# Changing an antibody Fv against excinuclease ABC subunit C

Our target is excinuclease ABC subunit C from Candidatus Giovannonibacteria, possibly just one domain of it.

Target sequence: MYFVYVLQSQKDGIIHIGSTGNVEKRLLAHNAGKVSYTKHKKPWQLIYREEVRDKHRAFSLERFYKTPQGQSILKKKIESKSQA

Starting Fv, numbered sequentially along each chain: VH: QVQLQQSDAELVKPGASVKISCKASGYTFIDHDIHWAKQKPEQGLEWIGYIDPDTGYTKYNEKFKGKATLTADKSSSTAYMQLNSLTSEDSAVYFCKRDGPKHWGQGTTLTVSS VL: DIQMTQSPASLSVSVGETVTITCRASENINNFLAWYQQKQGKSPQLLVYAASYLEDGVPSRFSGSGSGTQYSLKINSLQSEDFGSYYCQHSSIFPLTFGGGTRLEIK

Co-folded model of the target and the binder:
Amino acid sequence: MYFVYVLQSQKDGIIHIGSTGNVEKRLLAHNAGKVSYTKHKKPWQLIYREEVRDKHRAFSLERFYKTPQGQSILKKKIESKSQA
Amino acid sequence: QVQLQQSDAELVKPGASVKISCKASGYTFIDHDIHWAKQKPEQGLEWIGYIDPDTGYTKYNEKFKGKATLTADKSSSTAYMQLNSLTSEDSAVYFCKRDGPKHWGQGTTLTVSS
Amino acid sequence: DIQMTQSPASLSVSVGETVTITCRASENINNFLAWYQQKQGKSPQLLVYAASYLEDGVPSRFSGSGSGTQYSLKINSLQSEDFGSYYCQHSSIFPLTFGGGTRLEIK
């Protein structure tokens, strides 16, 4: 029911990793400039999403993906799902 | 200030190989993929592929598999493209580019001449 | 693969005129499209990203529009420094592909 998602800035290519119960709504909020953390890098492209069972697991996985080891694993997952 | 500095123009004979470099500065090299493109005057721009400099993962346009090999050196913040078995069809300007739309290298002109 | 059909291939126009360059994608690219200007002997320079976002420092006479499979770059009140080549590129799926280009010549 929860997701970890990865956005890529269409402005400069930088990656944003987050977690949410509704990826479509969250992406719209980022692209509407309603998230101060990401508003200066909009618009954002959803390049990856991963379903997780609950909110706590989604948050823990998000934190892991933000570590160097997690980044390496995440990049492999993104490539295996093959989105531009 | 993000900058991608490419190696100098090359004049080479058919059948040879060449290795074009792209030295990155002004950002954390392993955080962004490096893309490569070919430009011939009459054929416009073609995407060759990219490399993730953190993991070494590459993805190629099928047209360039076997022709191009992408590598990266984390310690020197430099990406490389090797082109093999050169023919006159490989004569072009080659660009490196950071992921996202903005940051391009200055281009490297390759002339394959007998 | 997504094919980008860019038109016209070339234009000869006078300073002060308005120019529209178009790119058609063979399938929906969801606004993941950039417009570049290229001067002879130089690298491409970003004008517009994500179909309609103007890059910082690009004059407001440039604008991008479109959605789905059809996209346009418009140059209002053309200036002499606007001559050169123009390209679109999609970033929707691999392989990334470019339009064939438009050579803009000033009369």

Every structure and binding effect we discuss is a computational prediction, not a measurement.

## Heavy-chain D33S

With D33S, the binder is expected to bind much more tightly. Heavy-chain Asp33, in CDR-H1, only grazes target Lys75, and serine makes no steady contact. The gains come nearby: the heavy-chain Ile30 backbone hydrogen-bonds to Lys75, while heavy-chain His32 and Asp52 pack against target Gly13 and Glu79, respectively. Perhaps a smaller, uncharged residue lets the loops settle. This variant becomes the incumbent.

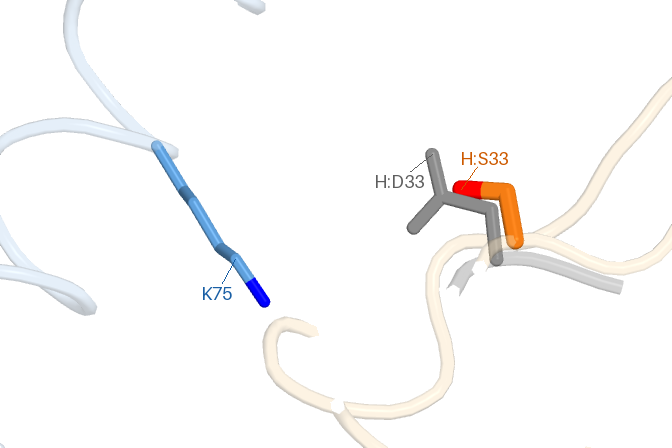
Heavy-chain D33S near target Lys75, with the old side chain gray, the new one orange and target residues blue. The close-ups each come from a single predicted structure, whose polar contacts are dashed; only those that persist from model to model count as bonds in the text.

## Heavy-chain G100A

The prediction places G100A far below the incumbent. Heavy-chain Gly100, in CDR-H3, brushes target Asp12 and Gly13; with alanine, no reliable pose emerges. The loop may need glycine's backbone freedom, or lack room for a methyl group.

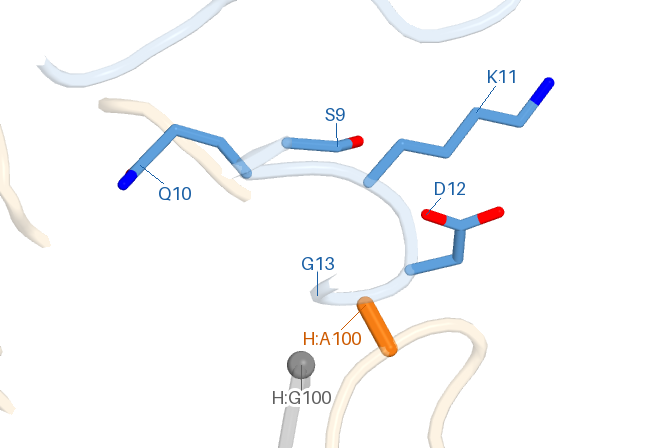
Heavy-chain G100A, overlaid on the earlier pose, beside target Ser9 through Gly13.

## Heavy-chain D54A + Y57F, light-chain Y53P

Our note on D54A + Y57F + Y53P reads: probably a much worse binder. In CDR-H2, alanine gives up heavy-chain Asp54's salt bridge to target Lys75 and hydrogen bond to Ser72. Heavy-chain Phe57 merely grazes target Gln71, where tyrosine packed against Glu79, and light-chain Pro53 loses target Pro43. The pose shifts, and we cannot single out one change.

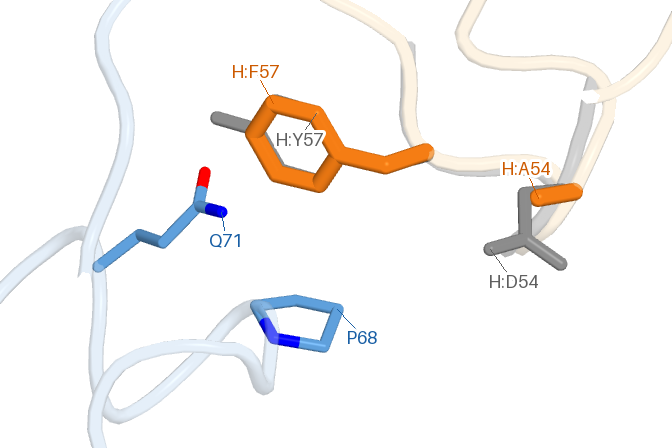
Heavy-chain Y57F + D54A near target Pro68 and Gln71, with the old binder overlaid on the new pose.

## Heavy-chain Y50Q + K59M, light-chain F32N

For Y50Q + K59M + F32N, the computed verdict is strongly unfavorable. Heavy-chain Met59 gains packing against target Ser82 and Gln83, but heavy-chain Gln50 loses tyrosine's faint touch on target Glu79. In CDR-L1, light-chain Asn32 trades packing against target Gln10 and Gln45 for a hydrogen bond to Gln10. The new contacts may not repay the lost aromatic surface.

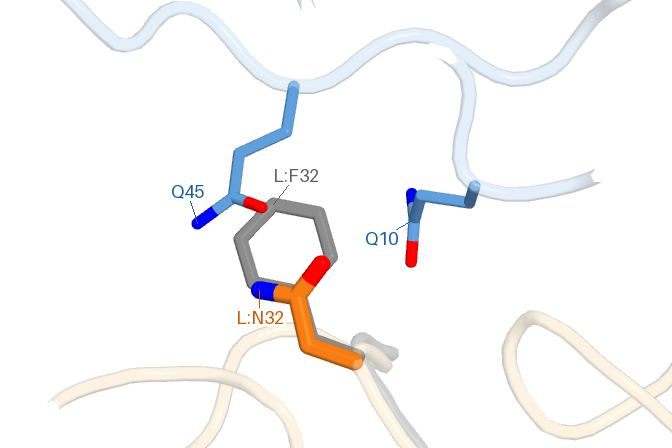
Light-chain F32N beside target Gln10 and Gln45.

## Heavy-chain D99E, light-chain S91N + S92L

D99E + S91N + S92L renders the binder far less potent in the model, with no dependable pose. Heavy-chain Asp99 sits lightly against target Gln8, Asp12 and Gly13, and both CDR-L3 serines skim target Gln45. Every replacement is larger, so crowding is plausible.

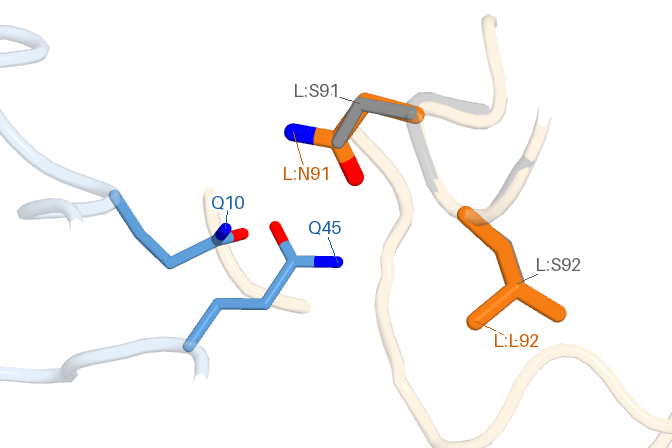
Light-chain S91N + S92L, overlaid on the earlier pose, near target Gln10 and Gln45.

## Heavy-chain T55I + D99E, light-chain S92P

Given T55I + D99E + S92P, the predicted hold loosens sharply, and again the pose is uncertain. Heavy-chain Thr55 packs against target Lys75, Lys76 and Glu79 and hydrogen-bonds to Glu79, which isoleucine's side chain cannot do. Proline may also strain CDR-L3. D99E recurs here, but never appears alone.

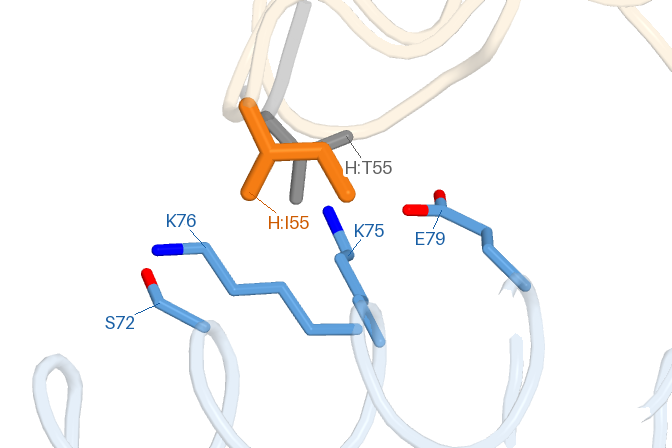
Heavy-chain T55I, overlaid on the earlier pose, among target Ser72, Lys75, Lys76 and Glu79.

## Heavy-chain D52F, light-chain F32L + A50K

With D52F + F32L + A50K, we expect much weaker binding. Removing heavy-chain Asp52 might seem to relieve repulsion from target Glu79, but the antibody docks differently altogether. Heavy-chain Phe52 lands on target Gln10, Lys11 and Pro43, while light-chain Leu32 and Lys50 leave that patch for target Glu24, Leu27 and Leu28.

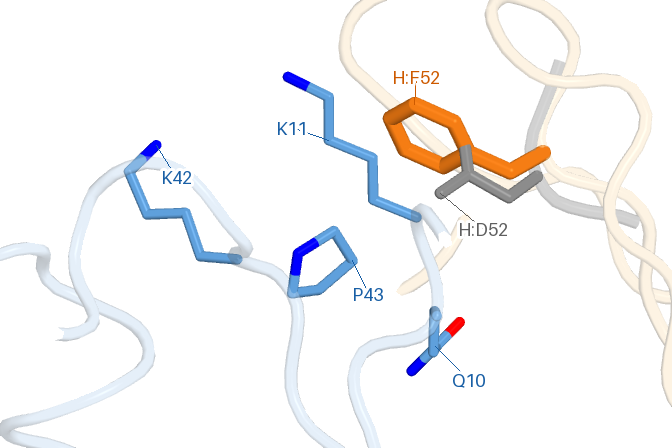
Heavy-chain D52F near target Gln10, Lys11, Lys42 and Pro43, with the old binder overlaid on the new pose.

## Heavy-chain H32F + D54L, light-chain F32R

The calculation puts H32F + D54L + F32R above the incumbent. Heavy-chain Phe32 keeps histidine's packing against target Gly13 and Ile14 with a more hydrophobic ring. Heavy-chain Leu54 surrenders its salt bridge and packs against target Gln71 and Lys75, while heavy-chain Asp52 now pairs with that lysine. Light-chain Arg32 packs against and hydrogen-bonds to target Gln45.

Elsewhere, heavy-chain Asp99 gains a hydrogen bond to target Gln8, and heavy-chain Ile30 loses its bond to Lys75. We cannot divide the credit, and all three changes carry forward.

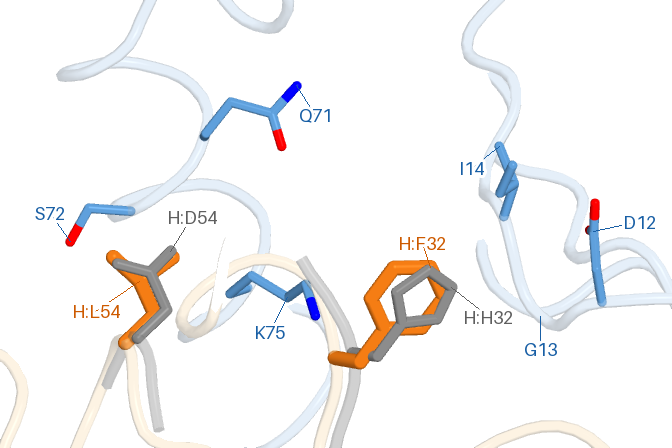
Heavy-chain H32F + D54L with target Gly13, Ile14, Gln71, Ser72 and Lys75.

## Heavy-chain D52Y + Y57N, light-chain D56E

We label D52Y + Y57N + D56E a far worse predicted binder. Two salt bridges disappear: heavy-chain Asp52 to target Lys75, and light-chain Asp56 to target Lys11. Glutamate keeps the charge, so geometry probably matters too. At target Glu79, heavy-chain Asn57 barely makes contact, and heavy-chain Tyr50 gains a hydrogen bond as Thr55 loses one.

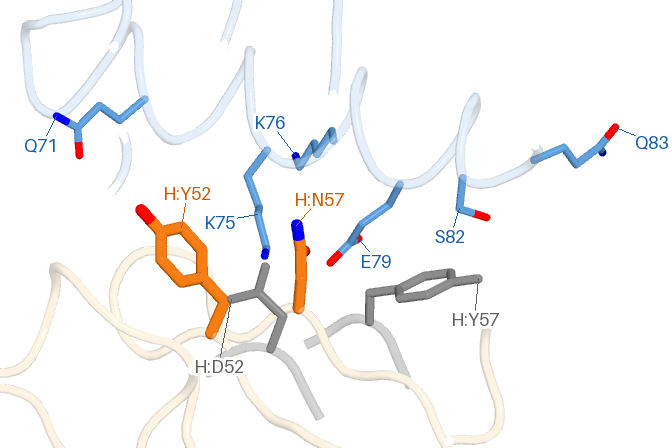
Heavy-chain D52Y + Y57N near target Lys75, Lys76 and Glu79.

## Heavy-chain L54N + D99N, light-chain Y53H

Looking at L54N + D99N + Y53H, the modelled verdict is heavily negative. Heavy-chain Asn54 loses leucine's packing against target Gln71 and Lys75. Heavy-chain Asn99 drops the hydrogen bond to target Gln8, and heavy-chain Thr55 drops its bond to target Glu79. Light-chain His53 still rests on target Pro43. Any of these losses could contribute.

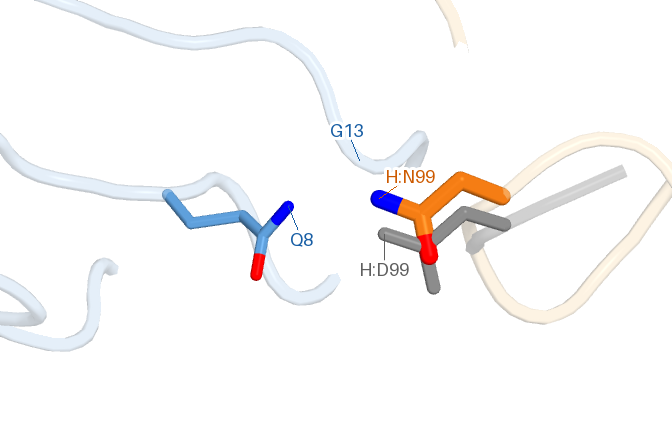
Heavy-chain D99N near target Gln8 and Gly13.

## Light-chain S92D

S92D leaves the binder's predicted potency about the same. Neither serine nor aspartate touches the target steadily, which may explain the tolerance, although light-chain Arg32 loses its hydrogen bond to target Gln45. The incumbent stays.

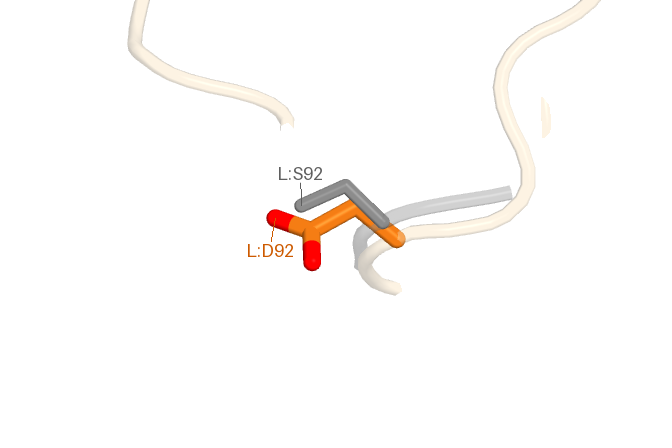
Light-chain S92D, with no target residue close enough to draw.

## Heavy-chain D31N, light-chain R32K + Y53T

Once D31N + R32K + Y53T is present, the computed hold weakens greatly, leaving no trustworthy pose. Beforehand, heavy-chain Asp31 grazes target Lys75, light-chain Arg32 bonds to target Gln45, and light-chain Tyr53 packs against target Pro43. Rings pack well on proline, so threonine may be a poor substitute, but the cause is unresolved.

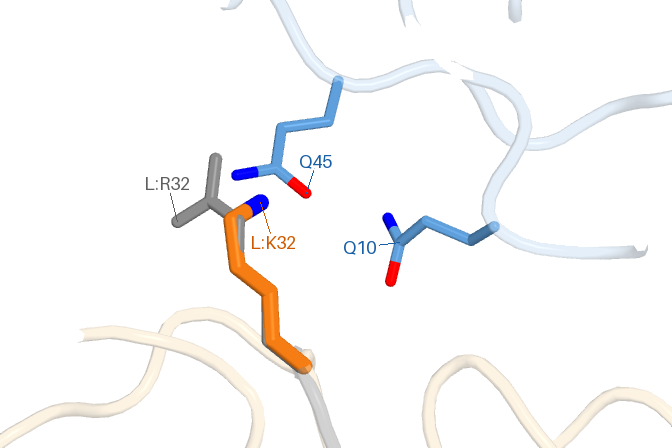
Light-chain R32K, overlaid on the earlier pose, beside target Gln10 and Gln45.

## Heavy-chain D52E + Y57H, light-chain N31Q

With D52E + Y57H + N31Q, binding is expected to be far weaker. Heavy-chain Glu52 keeps the charge but loses the salt bridge to target Lys75. Heavy-chain His57 hardly reaches target Glu79, and heavy-chain Thr55 loses its hydrogen bond there. Light-chain Gln31, like asparagine, only skims target Gln10. CDR-H2 seems sensitive even to conservative changes.

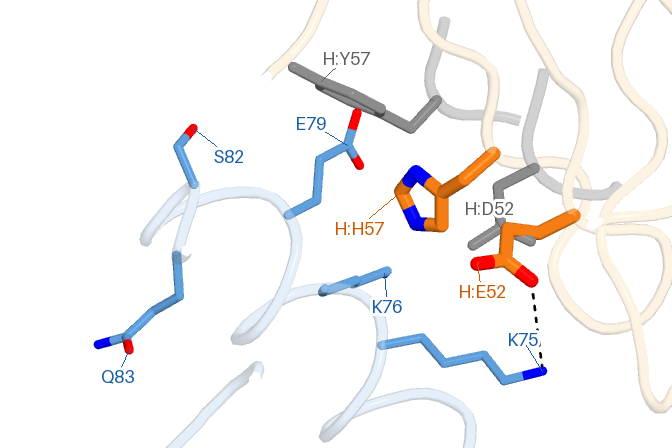
Heavy-chain D52E + Y57H near target Lys75, Lys76 and Glu79.

## Heavy-chain D99N, light-chain R32K + S92D

The model ranks D99N + R32K + S92D above the incumbent. Light-chain Lys32 preserves the packing and hydrogen bond at target Gln45, light-chain Asp92 grazes target Ala84, and heavy-chain Asn99 gives up the bond to target Gln8. These contacts do not explain the gain. Each change has already appeared in a losing or neutral variant, so context evidently matters. All three carry forward.

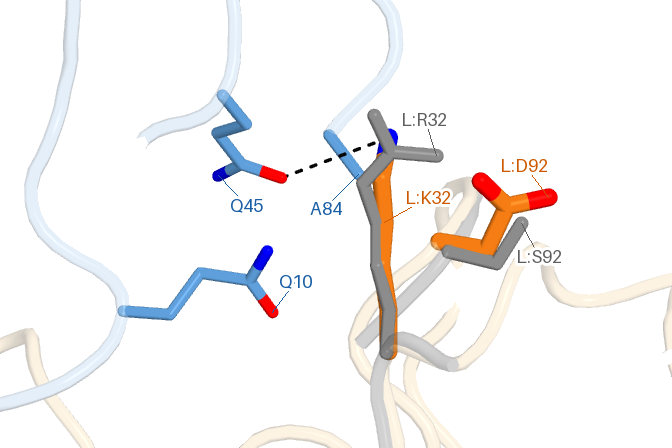
Light-chain R32K + S92D near target Gln10, Gln45 and Ala84.

## Heavy-chain F32Y + D52Q, light-chain I93W

Our annotation for F32Y + D52Q + I93W is: likely a much poorer binder, with no convincing pose. Heavy-chain Tyr32 adds a hydroxyl to the ring facing target Gly13 and Ile14, and heavy-chain Gln52 lacks the charge that paired with target Lys75. Light-chain Trp93 adds bulk near target Ala84. Any could be responsible.

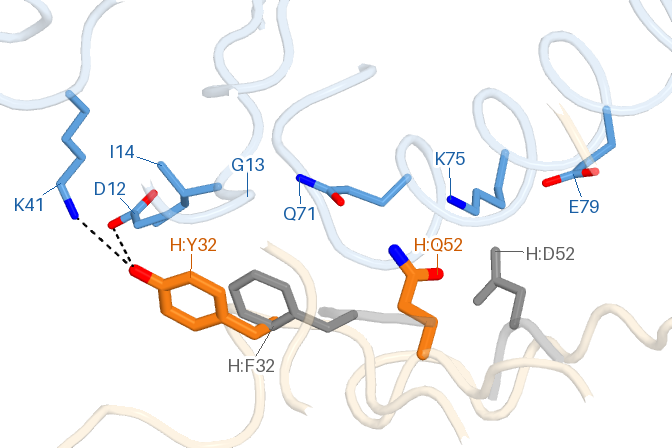
Heavy-chain F32Y + D52Q near target Gly13, Ile14, Lys75 and Glu79.

## Heavy-chain F32N + D52Y, light-chain I93A

For F32N + D52Y + I93A, the predicted verdict is markedly unfavorable. Heavy-chain Asn32 loses target Gly13 and Ile14, and light-chain Ala93 loses a slight contact with target Ala84. Heavy-chain Tyr52 packs against target Lys75, Glu79 and Gln83, but forms no salt bridge.

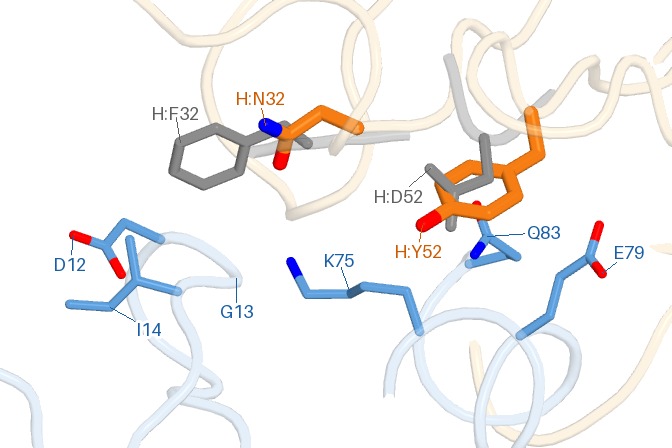
Heavy-chain D52Y + F32N near target Gly13, Ile14, Lys75, Glu79 and Gln83.

## Heavy-chain D52Y

D52Y alone makes the binder far less potent in the prediction. Tyrosine packs against target Lys75 and Glu79, but the salt bridge goes, and heavy-chain Leu54 loses target Gln71. We can infer that a short acid's pairing and fit outweigh its repulsion from Glu79.

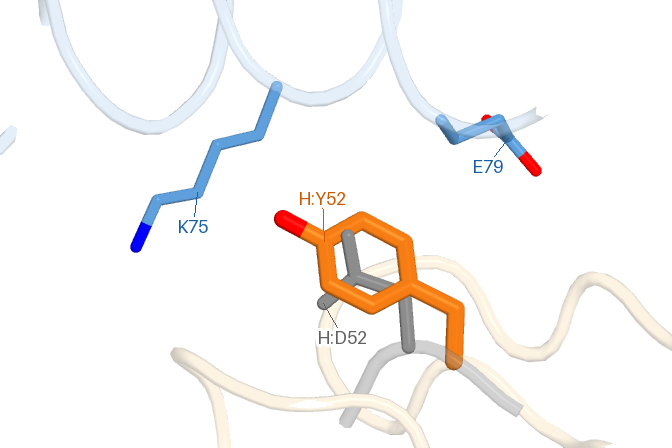
Heavy-chain D52Y beside target Lys75 and Glu79.

## What this target wants

The best design carries heavy-chain H32F + D33S + D54L + D99N and light-chain F32K + S92D. It is predicted to bind far better than the start, with a confidently modelled interface.

Final sequence: VH: QVQLQQSDAELVKPGASVKISCKASGYTFIDFSIHWAKQKPEQGLEWIGYIDPLTGYTKYNEKFKGKATLTADKSSSTAYMQLNSLTSEDSAVYFCKRNGPKHWGQGTTLTVSS VL: DIQMTQSPASLSVSVGETVTITCRASENINNKLAWYQQKQGKSPQLLVYAASYLEDGVPSRFSGSGSGTQYSLKINSLQSEDFGSYYCQHSDIFPLTFGGGTRLEIK

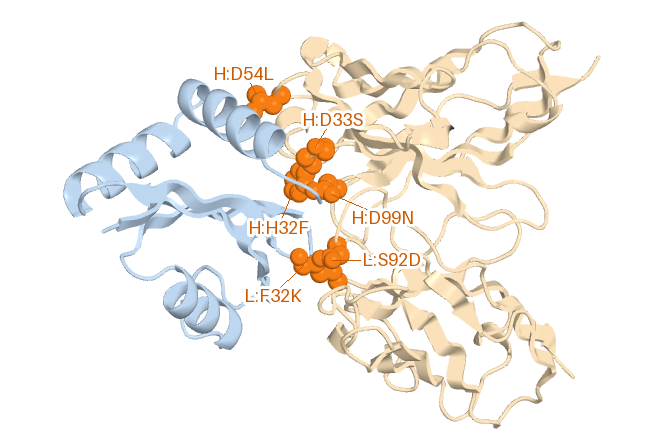
The final complex, with the target pale blue, the binder pale orange and side chains that differ from the start as orange spheres.

Along the target's helix, the predictions favor heavy-chain Asp52 pairing with Lys75, hydrophobic Leu54 against Gln71, Ser72 and Lys75, and Thr55's hydroxyl and Tyr57's ring at Glu79.

Around target Lys11 to Ile14, they favor an aromatic heavy-chain Phe32, a small Ser33 beside it, and glycine at heavy-chain 100. Heavy-chain Arg98 bonds to the target's Asp12 backbone, while heavy-chain Pro101 and acidic light-chain Asp56 hold target Lys11.

Light-chain Tyr49, Ala50 and Tyr53 cover target Pro43, light-chain Phe94 meets target Gln83 and Ala84, and light-chain 32 suits a long hydrogen-bond donor reaching target Gln45.

The predictions disfavor replacing heavy-chain Asp52 or Gly100, the two warnings backed by single changes. More tentatively, they argue against losing the rings at heavy-chain 32 and light-chain 53, replacing heavy-chain Tyr57, or lengthening the acids at heavy-chain 99 and light-chain 56.